The starting design is a 75-residue minibinder that lays its first and fourth helices against a largely hydrophobic face of its target, an AraC family transcriptional regulator from Bacillales.

Target: MDPYPGIPRLTASAYPHIFEWFFVLGMEVMAQSDERWACRIKKYLIQILGLLEELNQYREPSPVDQVLEYIHTNYSRKITLEDLSETAHLNRVTLNKQFQERCGSTAMGYLLSYRLKVASELLTHTDMNLNDIARATGFEYDTYFIKQFTSKKGISPTTYRNNSRKFSNVQ

Starting binder: PRFSERSRRLAFDVFFFLYYYFRGGPPEELRRLFADNPVVRRILEERSLSAIIDVLRRFLDSLFNGDYDFYDFFN

In silico complex, binder last:
């Protein structure tokens, strides 16, 4: 098993020129031999970036992507930071550093925001009572749900629902 | 306009790292060889293709803007 998962490997048979391009880039950066060295580097970089962006769309999920999928699938259940660290195969510090850079929050901060987003949708589109919404979105207690929702949205869940239904029949 | 010695060395090490990385170079050897390079440390710590893309795009942007201090983009 790969002792350090995360950075993908490419095979020469699938991507025969990318290794040569990086080698050439290194040589051009060191030499800077004429007025056109920057243009040549730009050409190679554009080609490499096009390939890597295409690969990024189709490659296996990164550790952060795996945690995002775990959250989106399991948000209604109890989730600990240890569960997320285990899913990513990263320690808590590294996981949260990568999450902050990618998503702008910690992993558990993202989970909270995602749960509240789903709760907002349930408030808007269903008649579920607050207790059922809390349970459906992974909050053990409706009092904690109300507190977190109000803190993040600035208004209570009941007020949010009433506002979202104000003139809802004007459609 | 040219890269400074510091920036030239930093960029060369990044491209040389990527050359070996994409050839399947052993992770522990790569970490040891490039331990002093903050850009390589970031790539290995983040463990994502997106981190590599970000590094290369910033380098391309610096060339497009005529800014030849690669080191300052990652401090």
């Amino acid at each position: 098993m790969d002792p350090y998962p995360g950075i993908p490997r490419l095979t020469a048979s699938a991507y025969p020129h990318i290794f040569e391009w990086f080698f050439v880039l290194g040589m051009e950066v060191m030499a800077q031999s004429d007025e056109r060295w920057a243009c040549r580097i730009k050409k190679y970089l554009i080609q490499i970036l096009g390939l890597l962006e295409e690969l990024n769309q189709y490659r296996e999920p990164s550790p952060v992507d795996q945690v995002l999928e775990y959250i989106h699938t399991n948000y209604s259940r109890k989730i600990t930071l240890e569960d997320l660290s285990e899913t990513a195969h990263l320690n808590r510090v590294t996981l949260n550093k990568q999450f902050q850079e990618r998503c702008g929050s910690t992993a558990m901060g993202y989970l909270l925001s995602y749960r509240l987003k789903v709760a907002s949708e349930l408030l808007t589109h269903t008649d579920m009572n607050l207790n059922d919404i809390a349970r459906a979105t992974g909050f053990e207690y409706d009092t904690y749900f109300i507190k977190q929702f109000t803190s993040k949205k600035g208004i209570s869940p009941t007020t949010y629902r009433n506002n979202s239904r104000k003139f809802s029949n004007v459609q | 306009p040219r890269f400074s010695e510091r920036s030239r060395r930093l960029a060369f090490d990044v491209f040389f790292f990527l050359y070996y990385y994409f050839r399947g170079g052993p992770p522990e050897e790569l970490r040891r060889l490039f331990a002093d390079n903050p850009v390589v440390r970031r790539i290995l710590e983040e463990r994502s293709l997106s981190a590599i893309i970000d590094v290369l795009r910033r380098f391309l942007d610096s060339l497009f803007n005529g800014d030849y201090d690669f080191y300052d983009f990652f401090n």

All structures and effects described here are computed predictions, not measurements. Each step mutates the incumbent, the best binder so far, and mutations carry forward only if they produce a new incumbent.

## Step 1: Two arginines

Binder Arg8 lies against target Val29 and Met30, hydrogen-bonding to the latter's backbone, while binder Arg23 meets target Phe19. What do R8L and R23Q do to predicted binding?

They weaken it greatly, and no reliable pose emerges. Leucine cannot supply arginine's side-chain hydrogen bond, which may matter, but either mutation could be responsible.

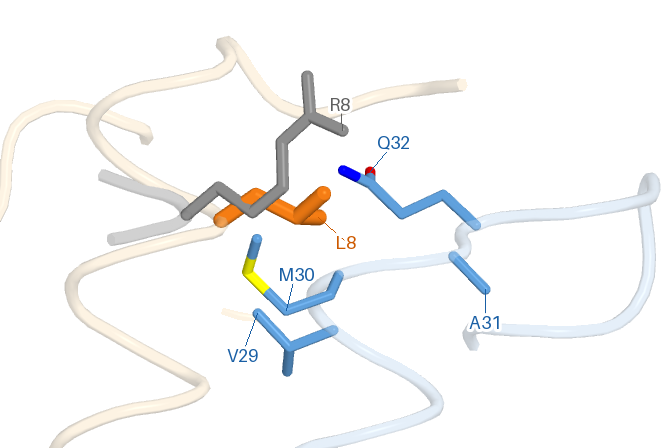
R8L on the earlier pose near target Val29, Met30 and Gln32, with the old side chain gray, the new one orange and the target blue. In every panel, a dashed line is a polar contact in that particular model; the text counts only contacts that most of the models share.

## Step 2: Along helix 1

Binder Leu18 touches target Phe22. Binder Tyr21 contacts target Ile7 and Arg9 and hydrogen-bonds to the Ile7 backbone. How do L18F and Y21R affect the computed favourability of binding?

It is essentially unaffected. Phe18 still meets target Phe22, and Arg21 turns to target Tyr4, perhaps offsetting the lost contacts.

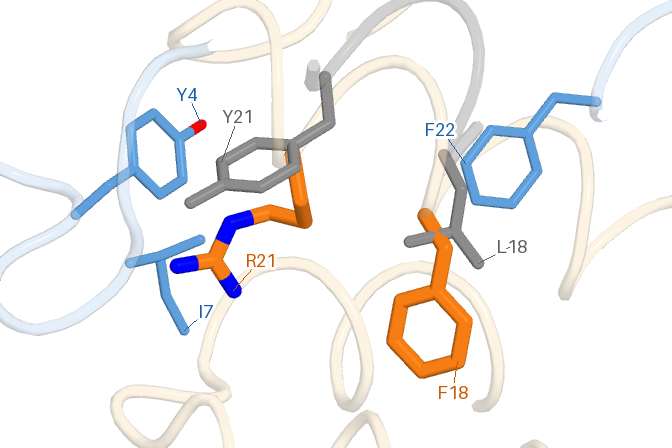
Y21R and L18F with target Tyr4, Ile7 and Phe22.

## Step 3: Helix 4 leucines

Binder Leu56 rests on target Phe22, Leu45 and Leu49, and binder Leu60 on target Lys42, Leu45 and Ile46. If we make L56I and L60F, do we lose predicted affinity?

Yes, it falls. Ile56 only grazes target Leu49 and Leu52, and Phe60 keeps just Leu45. Shape seems to matter here as well as hydrophobicity.

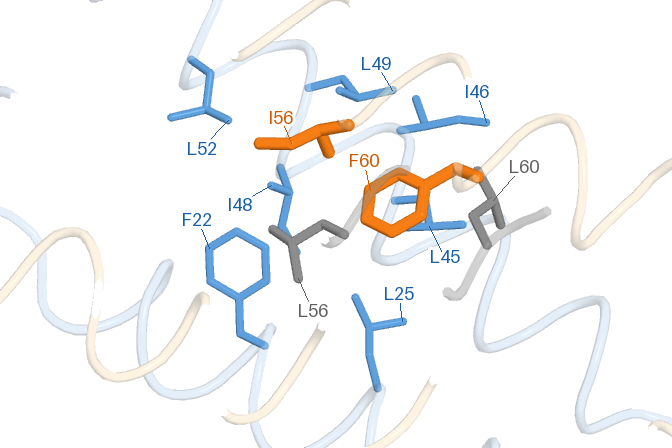
L60F and L56I near target Leu45, Ile46 and Leu49.

## Step 4: Larger hydrophobes

Binder Ala11 touches target Val29, and binder Leu49 nestles among target Pro8, Leu52, Leu55 and Asn56. With A11V and L49F, does the modelled binder hold on any differently?

Yes, it loses hold. Both residues keep their partners, but binder Arg8 loses its hydrogen bond and binder Ile53 leaves target Leu49. Added bulk may displace neighbouring contacts.

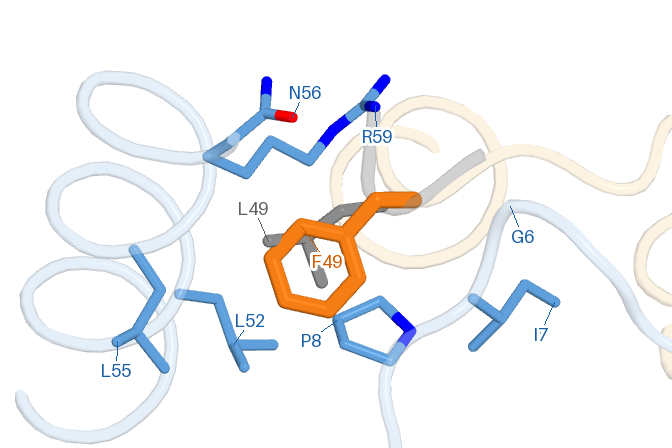
L49F among target Pro8, Leu52, Leu55 and Asn56.

## Step 5: Two aromatic rings

Binder Arg23 borders target Phe19, and binder Leu56 meets target Phe22, Leu45 and Leu49. What do R23F and L56F do to predicted binding?

They weaken it. Phe23 reaches target Leu10 and Ile18, and Phe56 meets target Ile48, Leu49 and Leu52. The pose shifts and binder Phe3 leaves target Trp37, suggesting that the rings fit at a cost elsewhere.

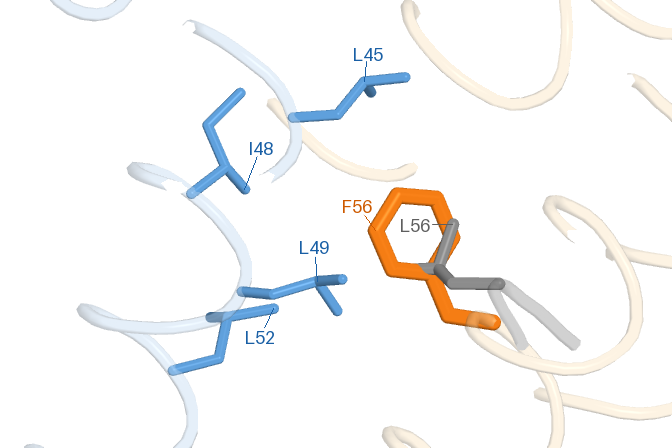
L56F with target Leu45, Ile48, Leu49 and Leu52.

## Step 6: Near the N-terminus

Binder Arg2 hydrogen-bonds to the backbone of target Gln32, and binder Ala11 touches target Val29. How does computed favourability respond to R2K and A11M?

It stays about level. Both new side chains make only glancing contact, and binder Phe3 and Arg8 also lose hydrogen bonds. The contacts do not explain this tolerance.

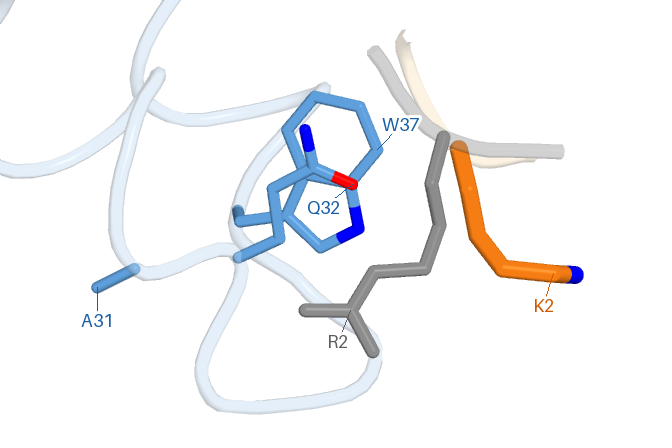
R2K beside target Ala31, Gln32 and Trp37.

## Step 7: Charge reversals

Binder Arg31 brushes target Tyr4, while binder Arg57 forms a salt bridge with target Glu53. Do R31D and R57E cost predicted affinity?

No, it is kept. Asp31 makes no lasting contact, and Glu57 leans on target Leu49 despite the nearby negative charge of Glu53. The salt bridge appears dispensable, possibly because water screens these charges.

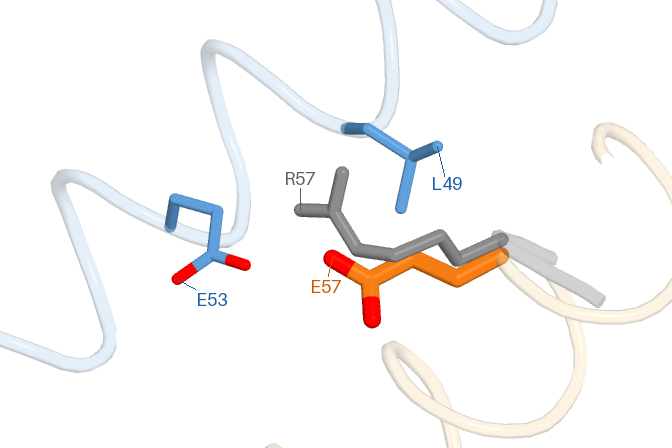
R57E with target Leu49 and Glu53.

## Step 8: Two phenylalanines

Binder Phe15 covers target Leu25, Gly26 and Val29, while binder Phe64 skims target Lys42. With F15I and F64R, does the modelled grip change?

Yes, the binder holds on better, and this variant becomes the incumbent. Ile15 keeps those partners and adds target Phe22, while binder Phe3 gains target Ile41. Arg64 stays peripheral. A smaller, branched side chain may seat helix 1 better, though neither mutation is tested alone.

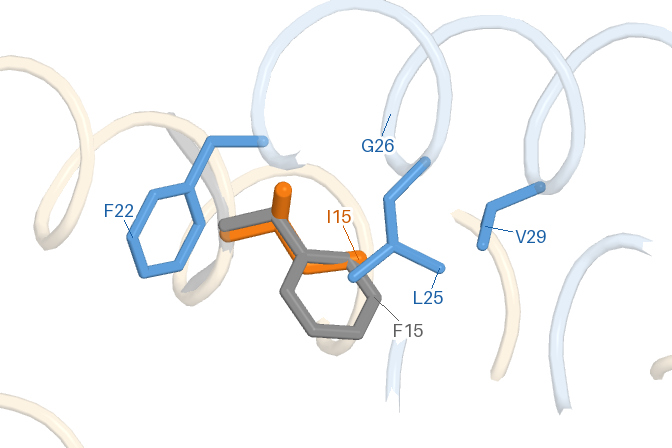
F15I against target Phe22, Leu25, Gly26 and Val29.

## Step 9: Tyr19 and Ile53

Binder Tyr19 contacts target Phe19 and Phe22 and hydrogen-bonds to target Glu121. Binder Ile53 meets target Leu49, Leu52, Glu53 and Asn56. What do Y19F and I53F do to predicted binding?

They weaken it. The binder's new Phe19 keeps its aromatic partners but lacks the hydroxyl for that bond, and Phe53 loses target Leu52 and Asn56. Either loss could contribute.

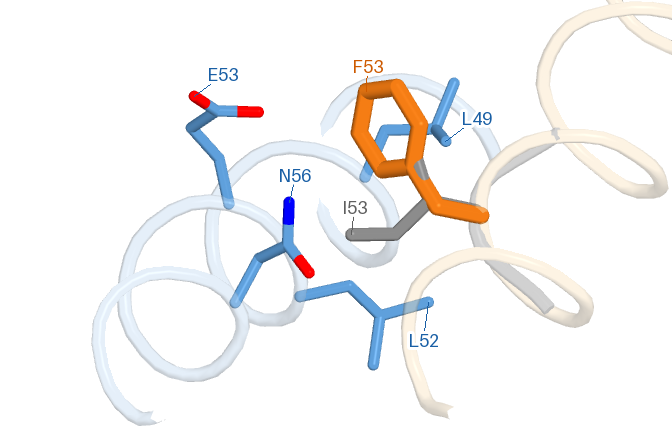
I53F near target Leu49, Leu52, Glu53 and Asn56.

## Step 10: Conservative swaps

Binder Arg2 bonds to the target's Gln32 backbone, and binder Leu56 now touches target Leu45 and Leu49. How do R2K and L56I affect computed favourability?

It hardly moves, although Lys2 drops the bond and Ile56 keeps only target Leu49. This tolerance hints that L60F was the costlier mutation in step 3, though the incumbent has since changed.

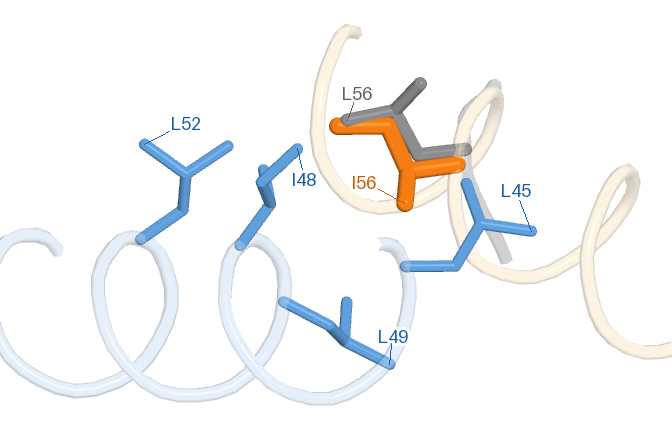
L56I near target Leu45, Ile48, Leu49 and Leu52.

## Step 11: Two glutamates

Binder Arg57 pairs with target Glu53, and binder Leu63 lies against target Ile41 and Lys42. If we make R57E and L63E, do we lose predicted affinity?

Yes, it falls sharply. Glu57 again sits near target Glu53, and Glu63 keeps Lys42 but loses Ile41. Since R57E was tolerated earlier, the likelier cause is L63E, which replaces hydrophobic cover with a charge.

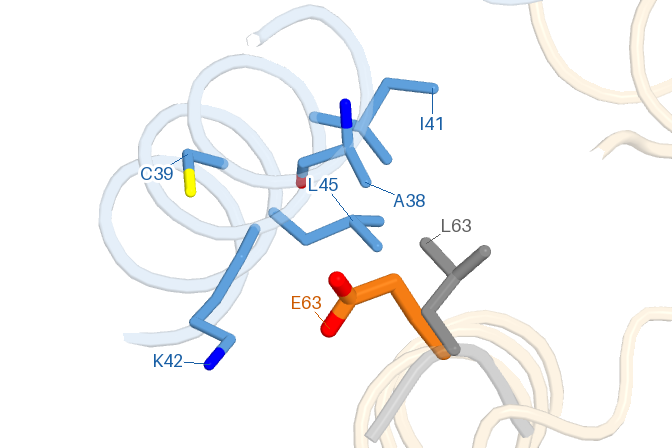
L63E near target Ala38, Ile41, Lys42 and Leu45.

## Step 12: Neighbours in helix 1

Binder Ile15 spans target Phe22, Leu25, Gly26 and Val29, and binder Phe16 touches target His125. With I15V and F16Y, does the modelled binder hold on differently?

Not really. Val15 gives up target Val29, and Tyr16 has no persistent partner. Valine apparently preserves enough of the branched hydrophobic fit.

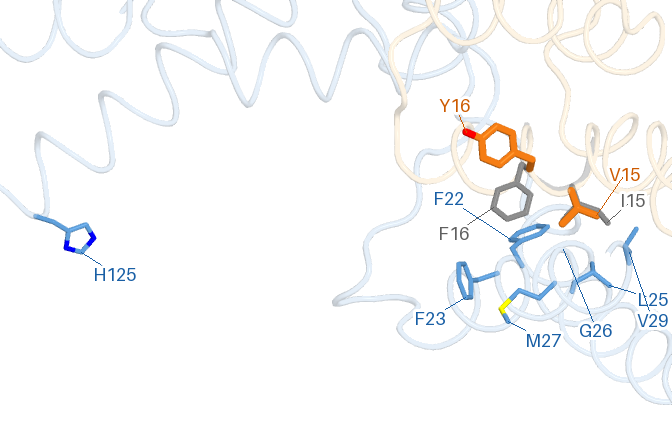
I15V and F16Y with target Phe22, Leu25, Gly26, Val29 and His125.

## Step 13: Smaller side chains

Binder Phe12 covers target Gly26 and Met30, while binder Leu30 grazes target Leu122 and Thr126. What do F12L and L30G do to predicted binding?

Nothing notable. Leu12 keeps both partners and adds target Val29, while Gly30 loses touch. Position 12 seems not to need a ring.

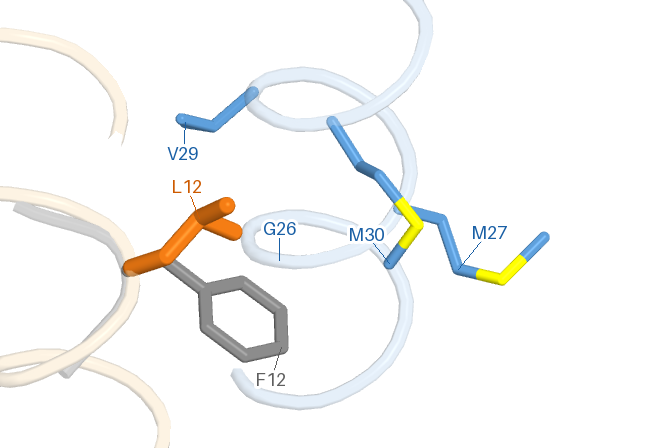
F12L against target Gly26, Val29 and Met30.

## Step 14: The aromatic cluster

Binder Leu18 touches target Phe22. The binder's own Phe22 sits among target Leu10, Phe19, Phe22 and Leu52. How do L18F and F22Q affect computed favourability?

It goes down. Phe18 adds target Ile7, Leu10 and Leu52. Gln22 hydrogen-bonds to the backbone of target Pro8 and Leu10 but leaves target Phe22 and Leu52. L18F was tolerated in step 2, so polar bonds probably fail to replace the ring's hydrophobic fit.

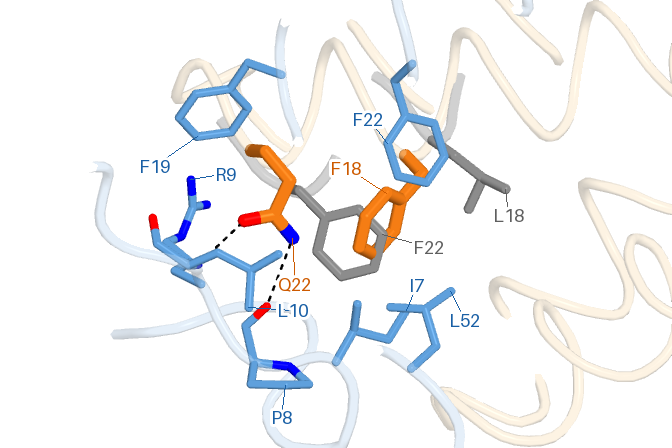
F22Q and L18F among target Pro8, Leu10, Phe19, Phe22 and Leu52.

## Step 15: Loop positions

Binder Pro1 brushes target Trp37, and binder Arg47 skims target Pro5 and Ile7. Do P1N and R47G cost predicted affinity?

No, we gain it, and this variant becomes the incumbent. Both new residues touch the target only lightly, but the backbones of binder Tyr21 and Gly25 now hydrogen-bond to target Arg9. Glycine may give the target's N-terminal loop room to settle, although the two mutations' effects cannot be separated.

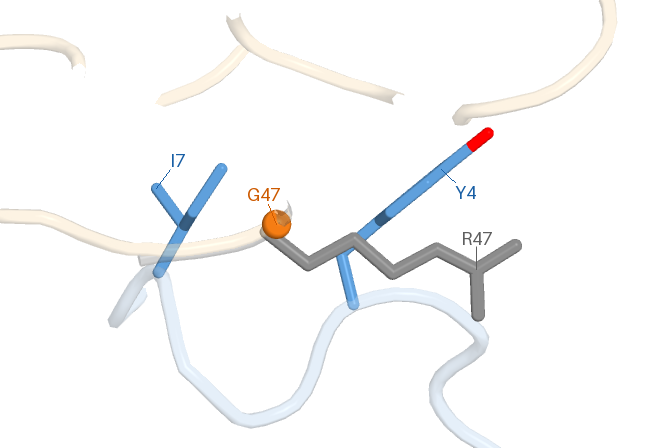
R47G beside target Tyr4 and Ile7.

## Step 16: Added charges

Binder Phe12 covers target Gly26 and Met30, and binder Ser50 hydrogen-bonds to target Asn56. With F12R and S50E, does the modelled grip change?

Yes, it loosens. Glu50 keeps the bond, but Arg12 leaves target Gly26, and binder Phe3 and Ile15 lose target Val29. With leucine tolerated at position 12, a charge on this nonpolar patch is the likelier problem.

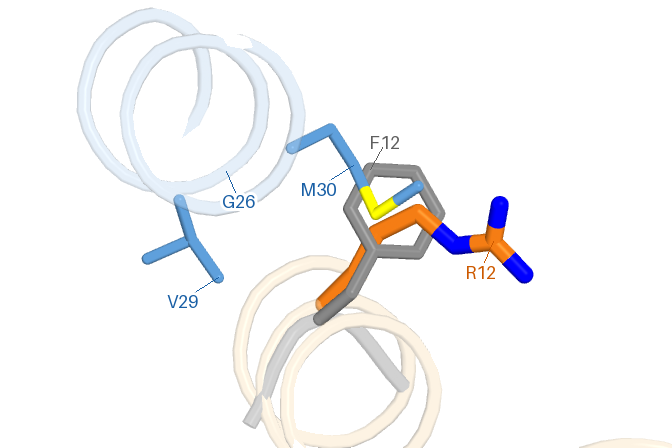
F12R near target Gly26, Val29 and Met30.

## Step 17: The start of helix 4

Binder Ser48 grazes target Gly6 and Ile7, and binder Ile52 rests on target Ile7. What do S48I and I52W do to predicted binding?

They weaken it. Ile48 only brushes Ile7. Trp52 adds target Tyr4, but binder Leu49 loses its backbone hydrogen bond to target Gly6. The extra bulk may push this target loop out of place.

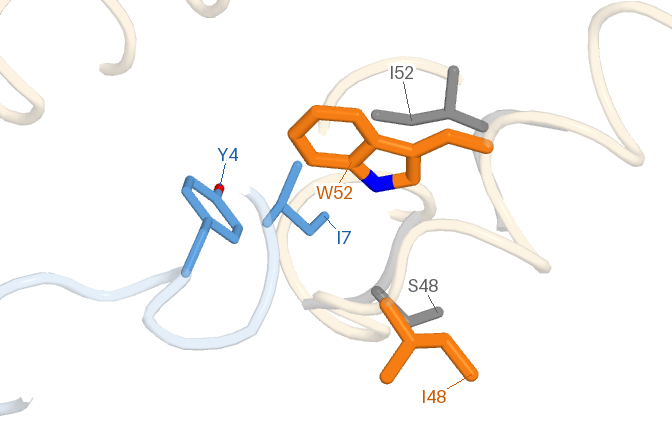
I52W and S48I with target Tyr4 and Ile7.

## What this target wants

The best design is the incumbent from step 15, which carries P1N, F15I, R47G and F64R. It has a confidently modelled interface and is predicted to bind better than the start.

Final binder: NRFSERSRRLAFDVIFFLYYYFRGGPPEELRRLFADNPVVRRILEEGSLSAIIDVLRRFLDSLRNGDYDFYDFFN

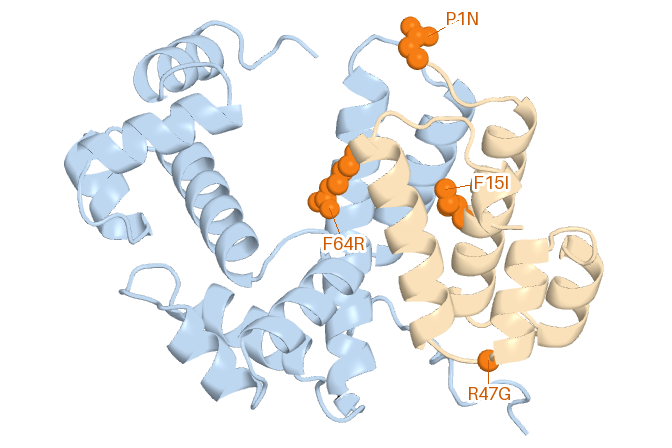
The final complex, with the target pale blue, the binder pale orange and the mutated side chains as orange spheres.

The predictions favor closely fitted hydrophobic side chains, though paired mutations leave individual contributions uncertain. In binder helix 1, that means phenylalanine or leucine at 12 over target Gly26 and Met30, isoleucine or valine at 15 over target Leu25, and Tyr19 and Phe22 against the target's aromatic cluster. In helix 4, binder Leu49, Ile53, Leu56, Leu60 and Leu63 cover the target helix from Ile41 to Asn56.

Around this core, the predictions favor keeping binder Arg8 and Arg23 and leaving room for backbone hydrogen bonds to the target's N-terminal loop. Binder Arg2 and the Arg57 salt bridge appear negotiable. The changes to avoid are charges at binder positions 12 and 63, a polar residue at 22, and bulky rings along the contact face of helix 4.